The surface covered by the binder on this GOLD domain-containing protein consists mostly of β-strands and the loops beside them. It presents aromatic and aliphatic side chains, several charged ones, and backbone groups available for hydrogen bonding.

The target sequence is: MTKEEKEQADSSSASATDEATYEPSLADEEAASAAALEEKAIAQAMQSADSSYVPSPSLLASEDPEPLLTQVDGPLLSTYEASKPSVYQAKAVPVALRSKFDVPIHITAGGSVVEFEIFTDKYDIAFGVTAEREEGVTIVRESARVESHLESVTGKFLVGSVPCALVFSFDNEYSWFREKRVSYTITVTPPKINNVVKGRRLRATKALEVVKGDIAEMEERHGAVNQEKISLEDEIKQMEKDLEEKKNALQEYNEEDQFLRRMRLTRKKQVHLLEERLENGWEDEKSEC

The starting design, an 88-residue minibinder, is: MSKLVPELIKLQVIEVIDENRVKLRGKDGTIYDAQDIGFMVNDPKHAIYQLRRVDSDDPNDYFSIQADIDLSKFPGNIEIEVTRFRRR

The predicted pose of the binder on its target:
Amino acid sequence: MTKEEKEQADSSSASATDEATYEPSLADEEAASAAALEEKAIAQAMQSADSSYVPSPSLLASEDPEPLLTQVDGPLLSTYEASKPSVYQAKAVPVALRSKFDVPIHITAGGSVVEFEIFTDKYDIAFGVTAEREEGVTIVRESARVESHLESVTGKFLVGSVPCALVFSFDNEYSWFREKRVSYTITVTPPKINNVVKGRRLRATKALEVVKGDIAEMEERHGAVNQEKISLEDEIKQMEKDLEEKKNALQEYNEEDQFLRRMRLTRKKQVHLLEERLENGWEDEKSEC
Amino acid sequence: MSKLVPELIKLQVIEVIDENRVKLRGKDGTIYDAQDIGFMVNDPKHAIYQLRRVDSDDPNDYFSIQADIDLSKFPGNIEIEVTRFRRR
Repeated sequence: MTKEEKEQADSSSASATDEATYEPSLADEEAASAAALEEKAIAQAMQSADSSYVPSPSLLASEDPEPLLTQVDGPLLSTYEASKPSVYQAKAVPVALRSKFDVPIHITAGGSVVEFEIFTDKYDIAFGVTAEREEGVTIVRESARVESHLESVTGKFLVGSVPCALVFSFDNEYSWFREKRVSYTITVTPPKINNVVKGRRLRATKALEVVKGDIAEMEERHGAVNQEKISLEDEIKQMEKDLEEKKNALQEYNEEDQFLRRMRLTRKKQVHLLEERLENGWEDEKSEC
Repeated sequence: MSKLVPELIKLQVIEVIDENRVKLRGKDGTIYDAQDIGFMVNDPKHAIYQLRRVDSDDPNDYFSIQADIDLSKFPGNIEIEVTRFRRR
């Protein structure tokens, strides 16, 4: 927490100052009012994000119930117990010609506020910030050459959706002749516990609405599927009956075919035997002969 | 559509070049030059290192890690397990 208004107005808390006390309570009141407004804005931003929560489609498609609940729950409250911001610093880190480096900051606490200040010694650098999540990449600050050697480059933003990998990119690829020296301070301030607890309830409410809607839709689809299933079962039964009838008809023809084949052989034999008799005579006629 | 995703890797300190540079060896035997590019103010041993393969000439063949490394214990065995951010 930084108290910039104190330096502006040369003011302090009302309890501690006895040198040149003039409206220090006014400057202190302005600083406290600005801090209260920022806190309210952060809480409202978190509430807006949590109220807009939409369960992940992949988790809704899963038969495992637990991943959706894990998403609604968010991190354990013990994750938020650090009372101080996490501060990452570097001073005059060299970035070689035609090179770059990335500073990855992993944010696990939704509602964290990220502040950055970067500068370079003598020359500009291409600077950008992205937020990477499972669902995709969000450009927080488009990479562009910045006059960071003339004036530090600052920014502040809220990270609502986690887990998130913030990548601060310091790009010197355009430079053929100038090594750059980058200094930065990146501060991550976790959300207040009260806002985290409230966010859980907002997300749970949204998830419950979606799940109940899905149940109703699934019941309707299930009914339609059962109707089609019954129709197909009836069709199959009729086809089985028709198949049996055709098999019986085929069997009758097979029996007729076998009978005709046997009779044809018999008749051919009779023709032969009759022709033989007509040509050669009867055996009992030869004994005269 | 590449993503930057966290991935756990194991590294061993095999050489300390100076206060800001070390050589690390991965589980597969790959050797990296690691440069300290930042640290946590409230826990300075928690630092950000940029790693470059010693056998690579590509200026874009690097990645960064966050690690707690107490170099005062070297040449004793220092093994770390860290998160690497990798595009897929």

All structures and outcomes described here are computed rather than measured, and real binding may differ. Each trial mutates the running best, initially the starting design. Mutated residues always belong to the binder.

Trial 1 combines M40→T, V41→Y and N60→Y. M40 rests against target Y88, V41 pairs its backbone with target V87 and touches Q89, and N60 hydrogen-bonds to target E173. With the running best as the baseline, the combination sharply lowers predicted affinity and is discarded. The binder can no longer be placed reliably, so its new contacts are unknown, and no single mutation can be blamed.

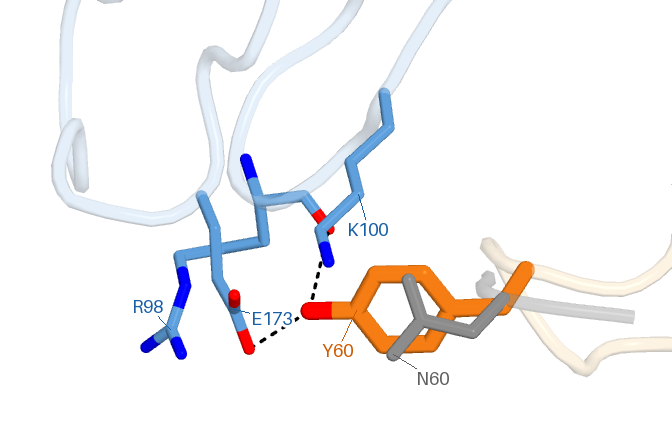
N60→Y is shown near target R98, K100 and E173, with the old side chain gray, the new one orange and target residues blue. Here and below, any dashes link polar atoms that lie close in one sampled model; the text follows the consensus of the predictions, so the two can differ.

Trial 2 makes D36→L in binder strand 3, where the aspartate has no persistent target contact. The mutation is predicted to favor binding and is carried forward. Leucine gains no steady contact, and the hydrogen bonds from binder N42 to target P85 and binder N60 to target E173 disappear, so the contacts do not explain the gain.

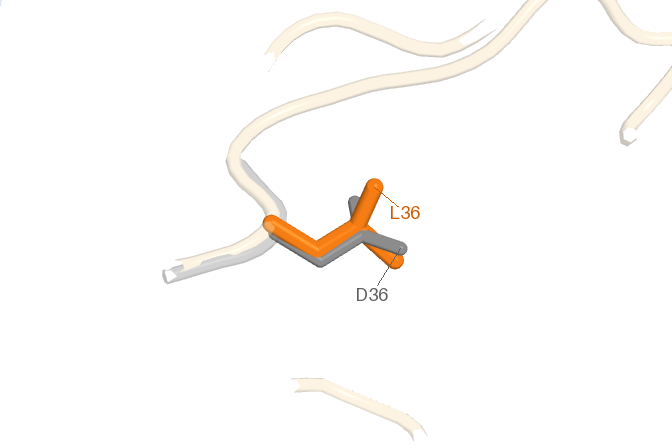
D36→L is shown, with no target residue close enough to draw.

Trial 3 introduces Q66→H in strand 5, replacing a glutamine that hydrogen-bonds to the backbone of target P104. The variant is expected to bind far more tightly than the running best, and replaces it. Histidine keeps the bond, while binder K3 loses contact with target E134. The more rigid ring may hold its donor in place at a lower entropic cost.

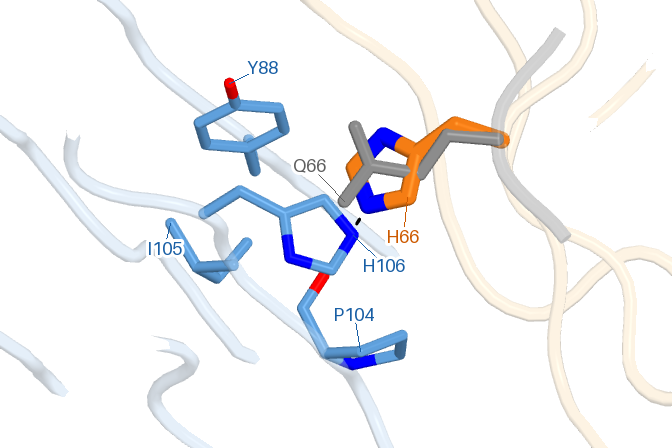
Q66→H is shown with target Y88, P104, I105 and H106.

Trial 4 combines P6→I, M40→N and Q50→N. P6 has no lasting contact, M40 lies against target Y88, and Q50 touches target F101 and hydrogen-bonds to the K100 backbone. The prediction classes the set as affinity-enhancing, and all three are kept. I6 now meets target H106, while N40 and N50 retain their aromatic partners. Position 50 loses its hydrogen bond, as does the binder L4 backbone with target E132. The new packing may outweigh these losses, although no mutation is tested alone.

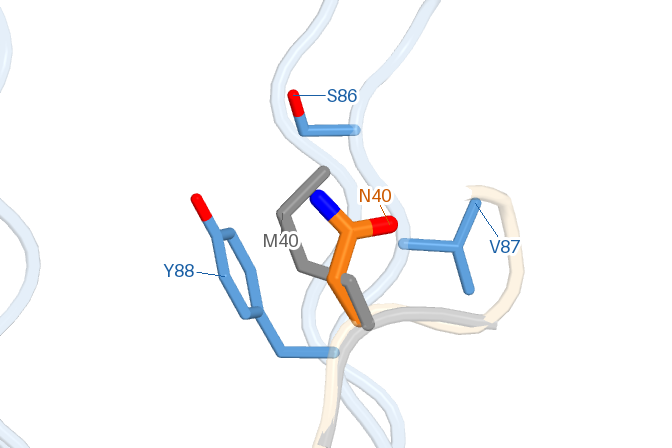
M40→N is shown with target S86, V87 and Y88.

Trial 5 makes A47→T at a strand 4 position without steady target contact. Predicted affinity stays near baseline, and alanine is retained. Threonine does not engage the target either, and a contact that appears between binder Q35 and target P94 brings no evident benefit.

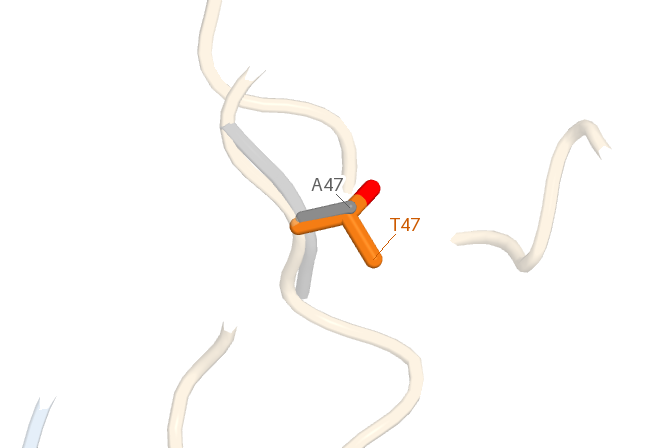
A47→T is shown, with no target residue near enough to include.

Trial 6 joins I6→W, L36→R and V41→W. I6 touches target H106, L36 grazes target V93, and V41 lies against target V87 and Q89. Applied to the running best, the mutations strongly disfavor modelled binding and are dropped. Each new residue keeps those contacts, but binder N42 loses its bond to target P85, which had re-formed. Bulky tryptophans may shift the interface, though the new arginine could also be responsible.

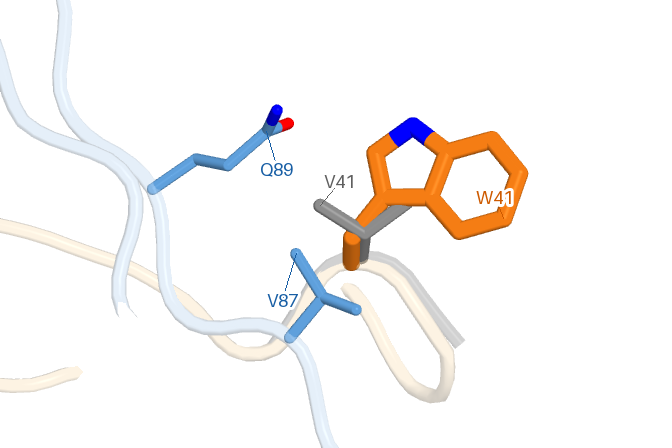
V41→W is shown with target V87 and Q89.

Trial 7 tests I37→D in strand 3, where isoleucine nestles against target V93 and F101 and its backbone hydrogen-bonds to target Y184. The variant is expected to bind far less tightly and is rejected. Aspartate keeps the F101 and Y184 contacts but loses V93. Binder N50 also leaves F101, and binder R52 loses its bonds to target S99 and K100, although binder N40 gains bonds to target S86 and V87. The likely cost is desolvating a charge against a hydrophobic patch.

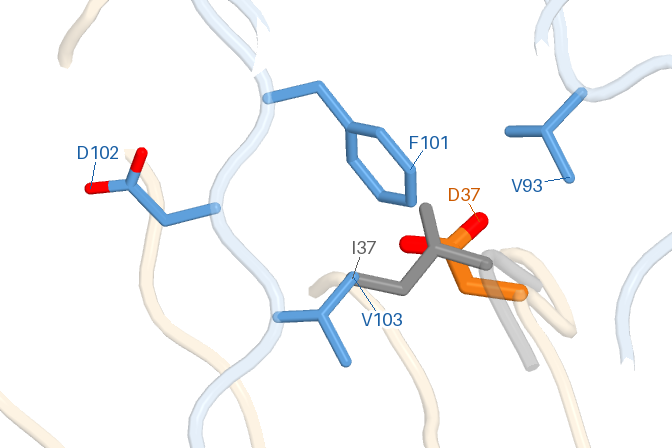
I37→D is shown with target V93, F101, D102 and V103.

Trial 8 places N77→G at a loop position with no regular target partner. It is computed to be affinity-neutral and is not adopted. Glycine likewise finds no partner, and any added flexibility appears to matter little here.

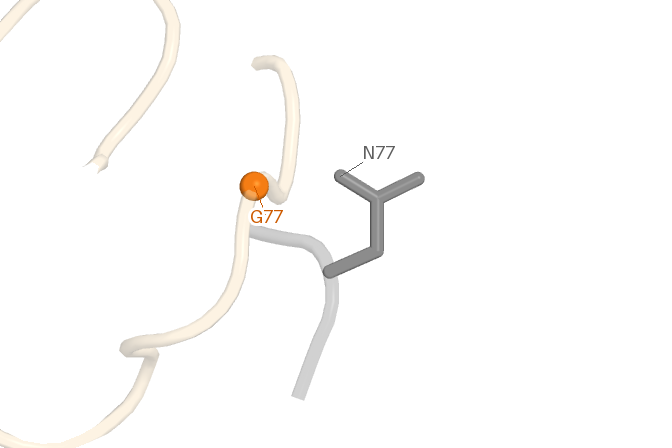
N77→G is shown, with no target residue within drawing distance.

Trial 9 makes L8→K in strand 1, where leucine has no sustained target contact. Predicted affinity remains about level, so leucine stays. Lysine forms no steady interaction with the target, which probably explains why its charge is tolerated.

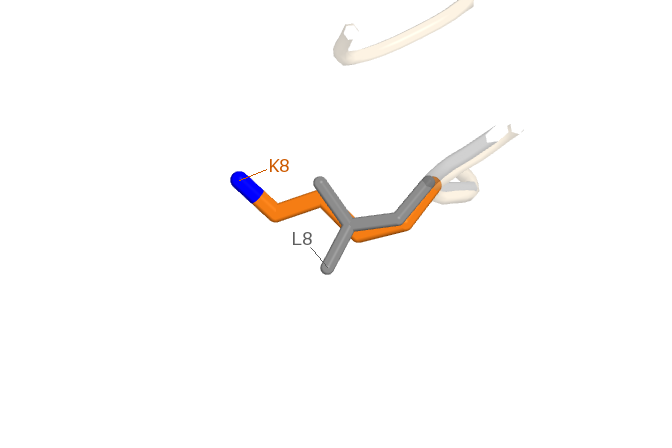
L8→K is shown, with the target too distant to draw.

Trial 10 shortens a strand 2 residue that lacks steady target contact, V22→A. The mutation is modelled as binding-neutral and is set aside. Alanine also stays out of the interface, so the smaller side chain presumably costs no packing against the target.

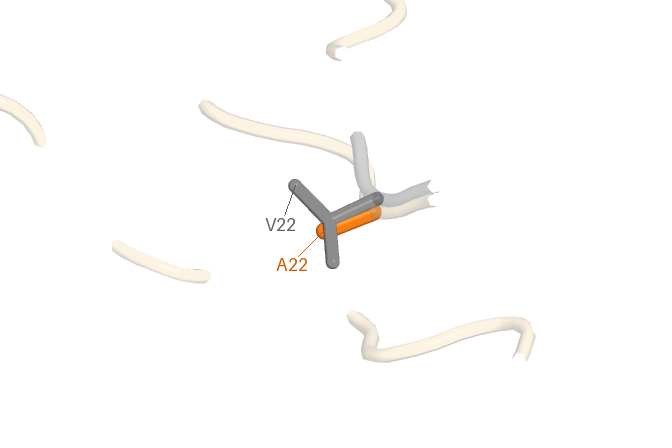
V22→A is shown, with no target residue nearby.

Trial 11 tests H66→F, replacing the histidine that hydrogen-bonds to the target P104 backbone. The variant is predicted to bind much less tightly, and histidine is kept. Phenylalanine leans on target Y88 and P104 but cannot donate the bond, and binder I6 and N42 lose their contacts with target H106 and P85. Aromatic packing apparently cannot substitute for the polar interaction.

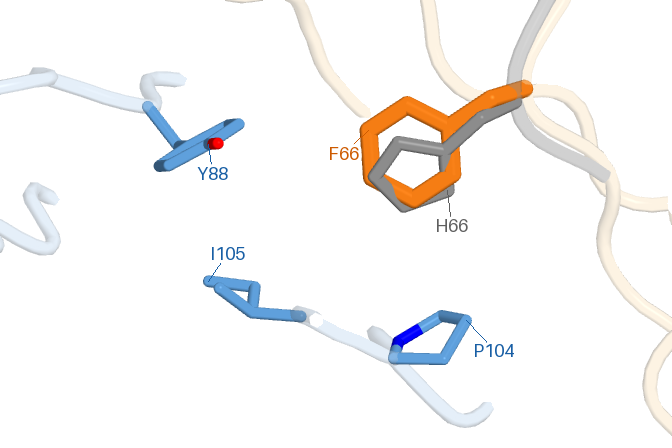
H66→F is shown with target Y88, P104 and I105.

Trial 12 introduces G38→I in strand 3, where glycine only brushes target Q89, A90 and Y184. The prediction classes it as strongly affinity-reducing, and it is discarded. No reliable bound arrangement emerges. The binder backbone probably runs so close to the target here that a branched side chain has no room.

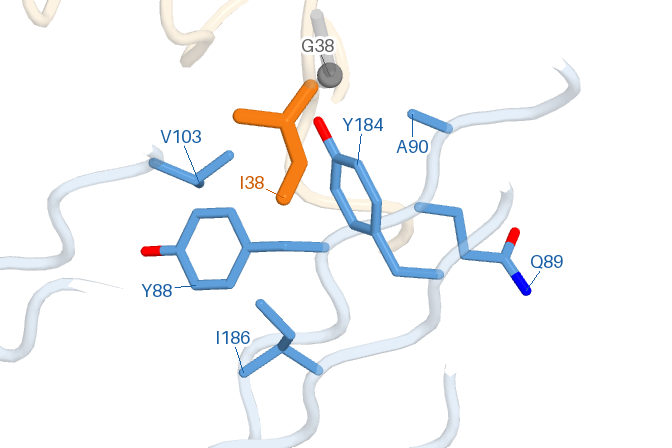
G38→I is shown with target Y88, Q89, A90, V103, Y184 and I186.

Trial 13 combines I31→V, L51→V and R84→M in strands 3, 4 and 6, none in consistent contact with the target. Together they leave computed affinity near baseline and are not carried forward. The replacements also remain outside the interface, though small opposing effects cannot be excluded.

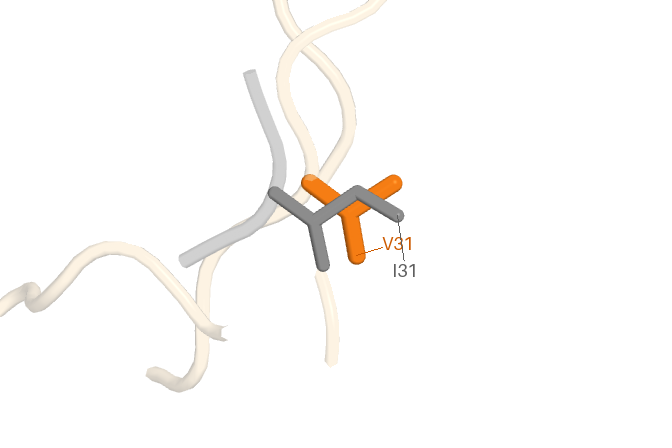
I31→V is shown, with no target residue close enough to appear.

Trial 14 makes H66→N, again altering the partner of the target P104 backbone. The mutation is predicted to disfavor binding strongly and is rejected. Asparagine preserves that hydrogen bond, yet binder I6, N42 and R87 lose their contacts with target H106, P85 and E132, respectively. The shorter side chain may reach P104 only by pulling the binder out of position.

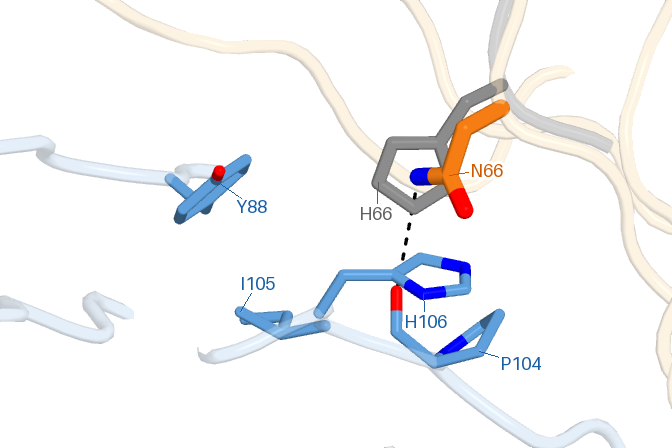
H66→N is shown with target Y88, P104, I105 and H106.

Trial 15 tests Q12→E in strand 1, where glutamine has no stable target contact. The variant is expected to bind about as well as the running best, which stands. Glutamate gains no partner, suggesting that the target barely senses the added charge.

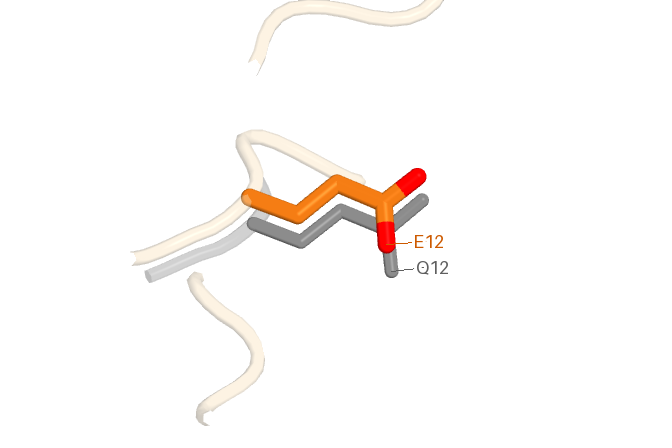
Q12→E is shown, with no target residue in range.

Trial 16 makes R87→H in strand 6, where arginine forms a salt bridge with target E132. It is predicted to be affinity-reducing, and arginine is retained. Histidine holds no steady contact, and binder I6 and N42 again disengage from target H106 and P85. Being shorter and mostly uncharged, it is probably a poor partner for the glutamate.

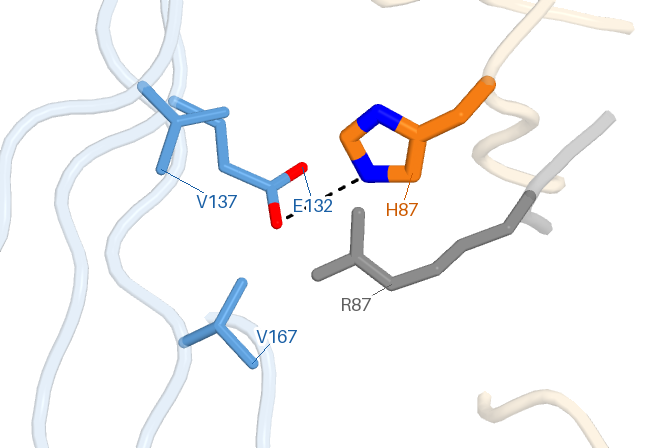
R87→H is shown with target E132, V137 and V167.

The best design overall comes from trial 4 and carries P6→I, D36→L, M40→N, Q50→N and Q66→H. Its interface is modelled with confidence, and it is predicted to bind far better than the starting design.

Its sequence is: MSKLVIELIKLQVIEVIDENRVKLRGKDGTIYDAQLIGFNVNDPKHAIYNLRRVDSDDPNDYFSIHADIDLSKFPGNIEIEVTRFRRR

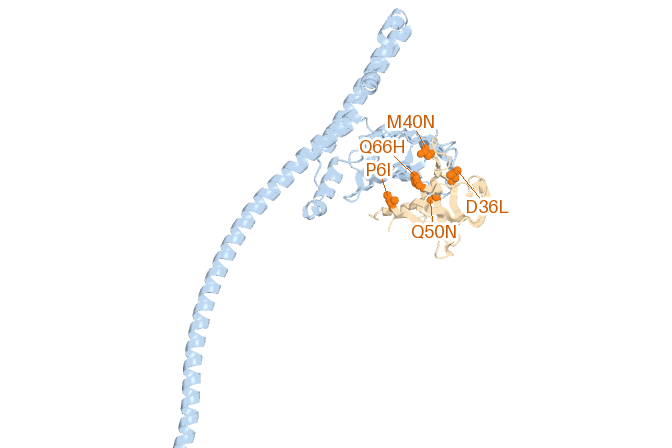
The final complex is shown with the target pale blue, the binder pale orange and the side chains that differ from the start as orange spheres.

The predictions favor a binder that pairs its backbone, at F39 and V41, with target Q89 and V87. Beside this pairing they favor glycine at binder position 38 and a hydrophobic side chain at 37, against target V93 and F101. Position 66 appears to need a hydrogen-bond donor of suitable reach and shape for the target P104 backbone, with histidine far ahead of glutamine, asparagine and phenylalanine. At 87, the long, positive arginine suits target E132.

Around these positions, binder I6 and F85 cover target H106, binder N40 and I48 meet target Y88, and binder N50, R52, Y62 and S64 engage the target segment from S99 to P104, although their separate contributions are untested. Leucine is favored over aspartate at 36 for reasons the contacts do not reveal, while the other mutations away from the interface change little. The predictions argue against a negative charge at 37, bulk at 38, replacing H66 and removing the salt bridge at 87. Large aromatics at 41 are also suspect, but they were tried only alongside other mutations.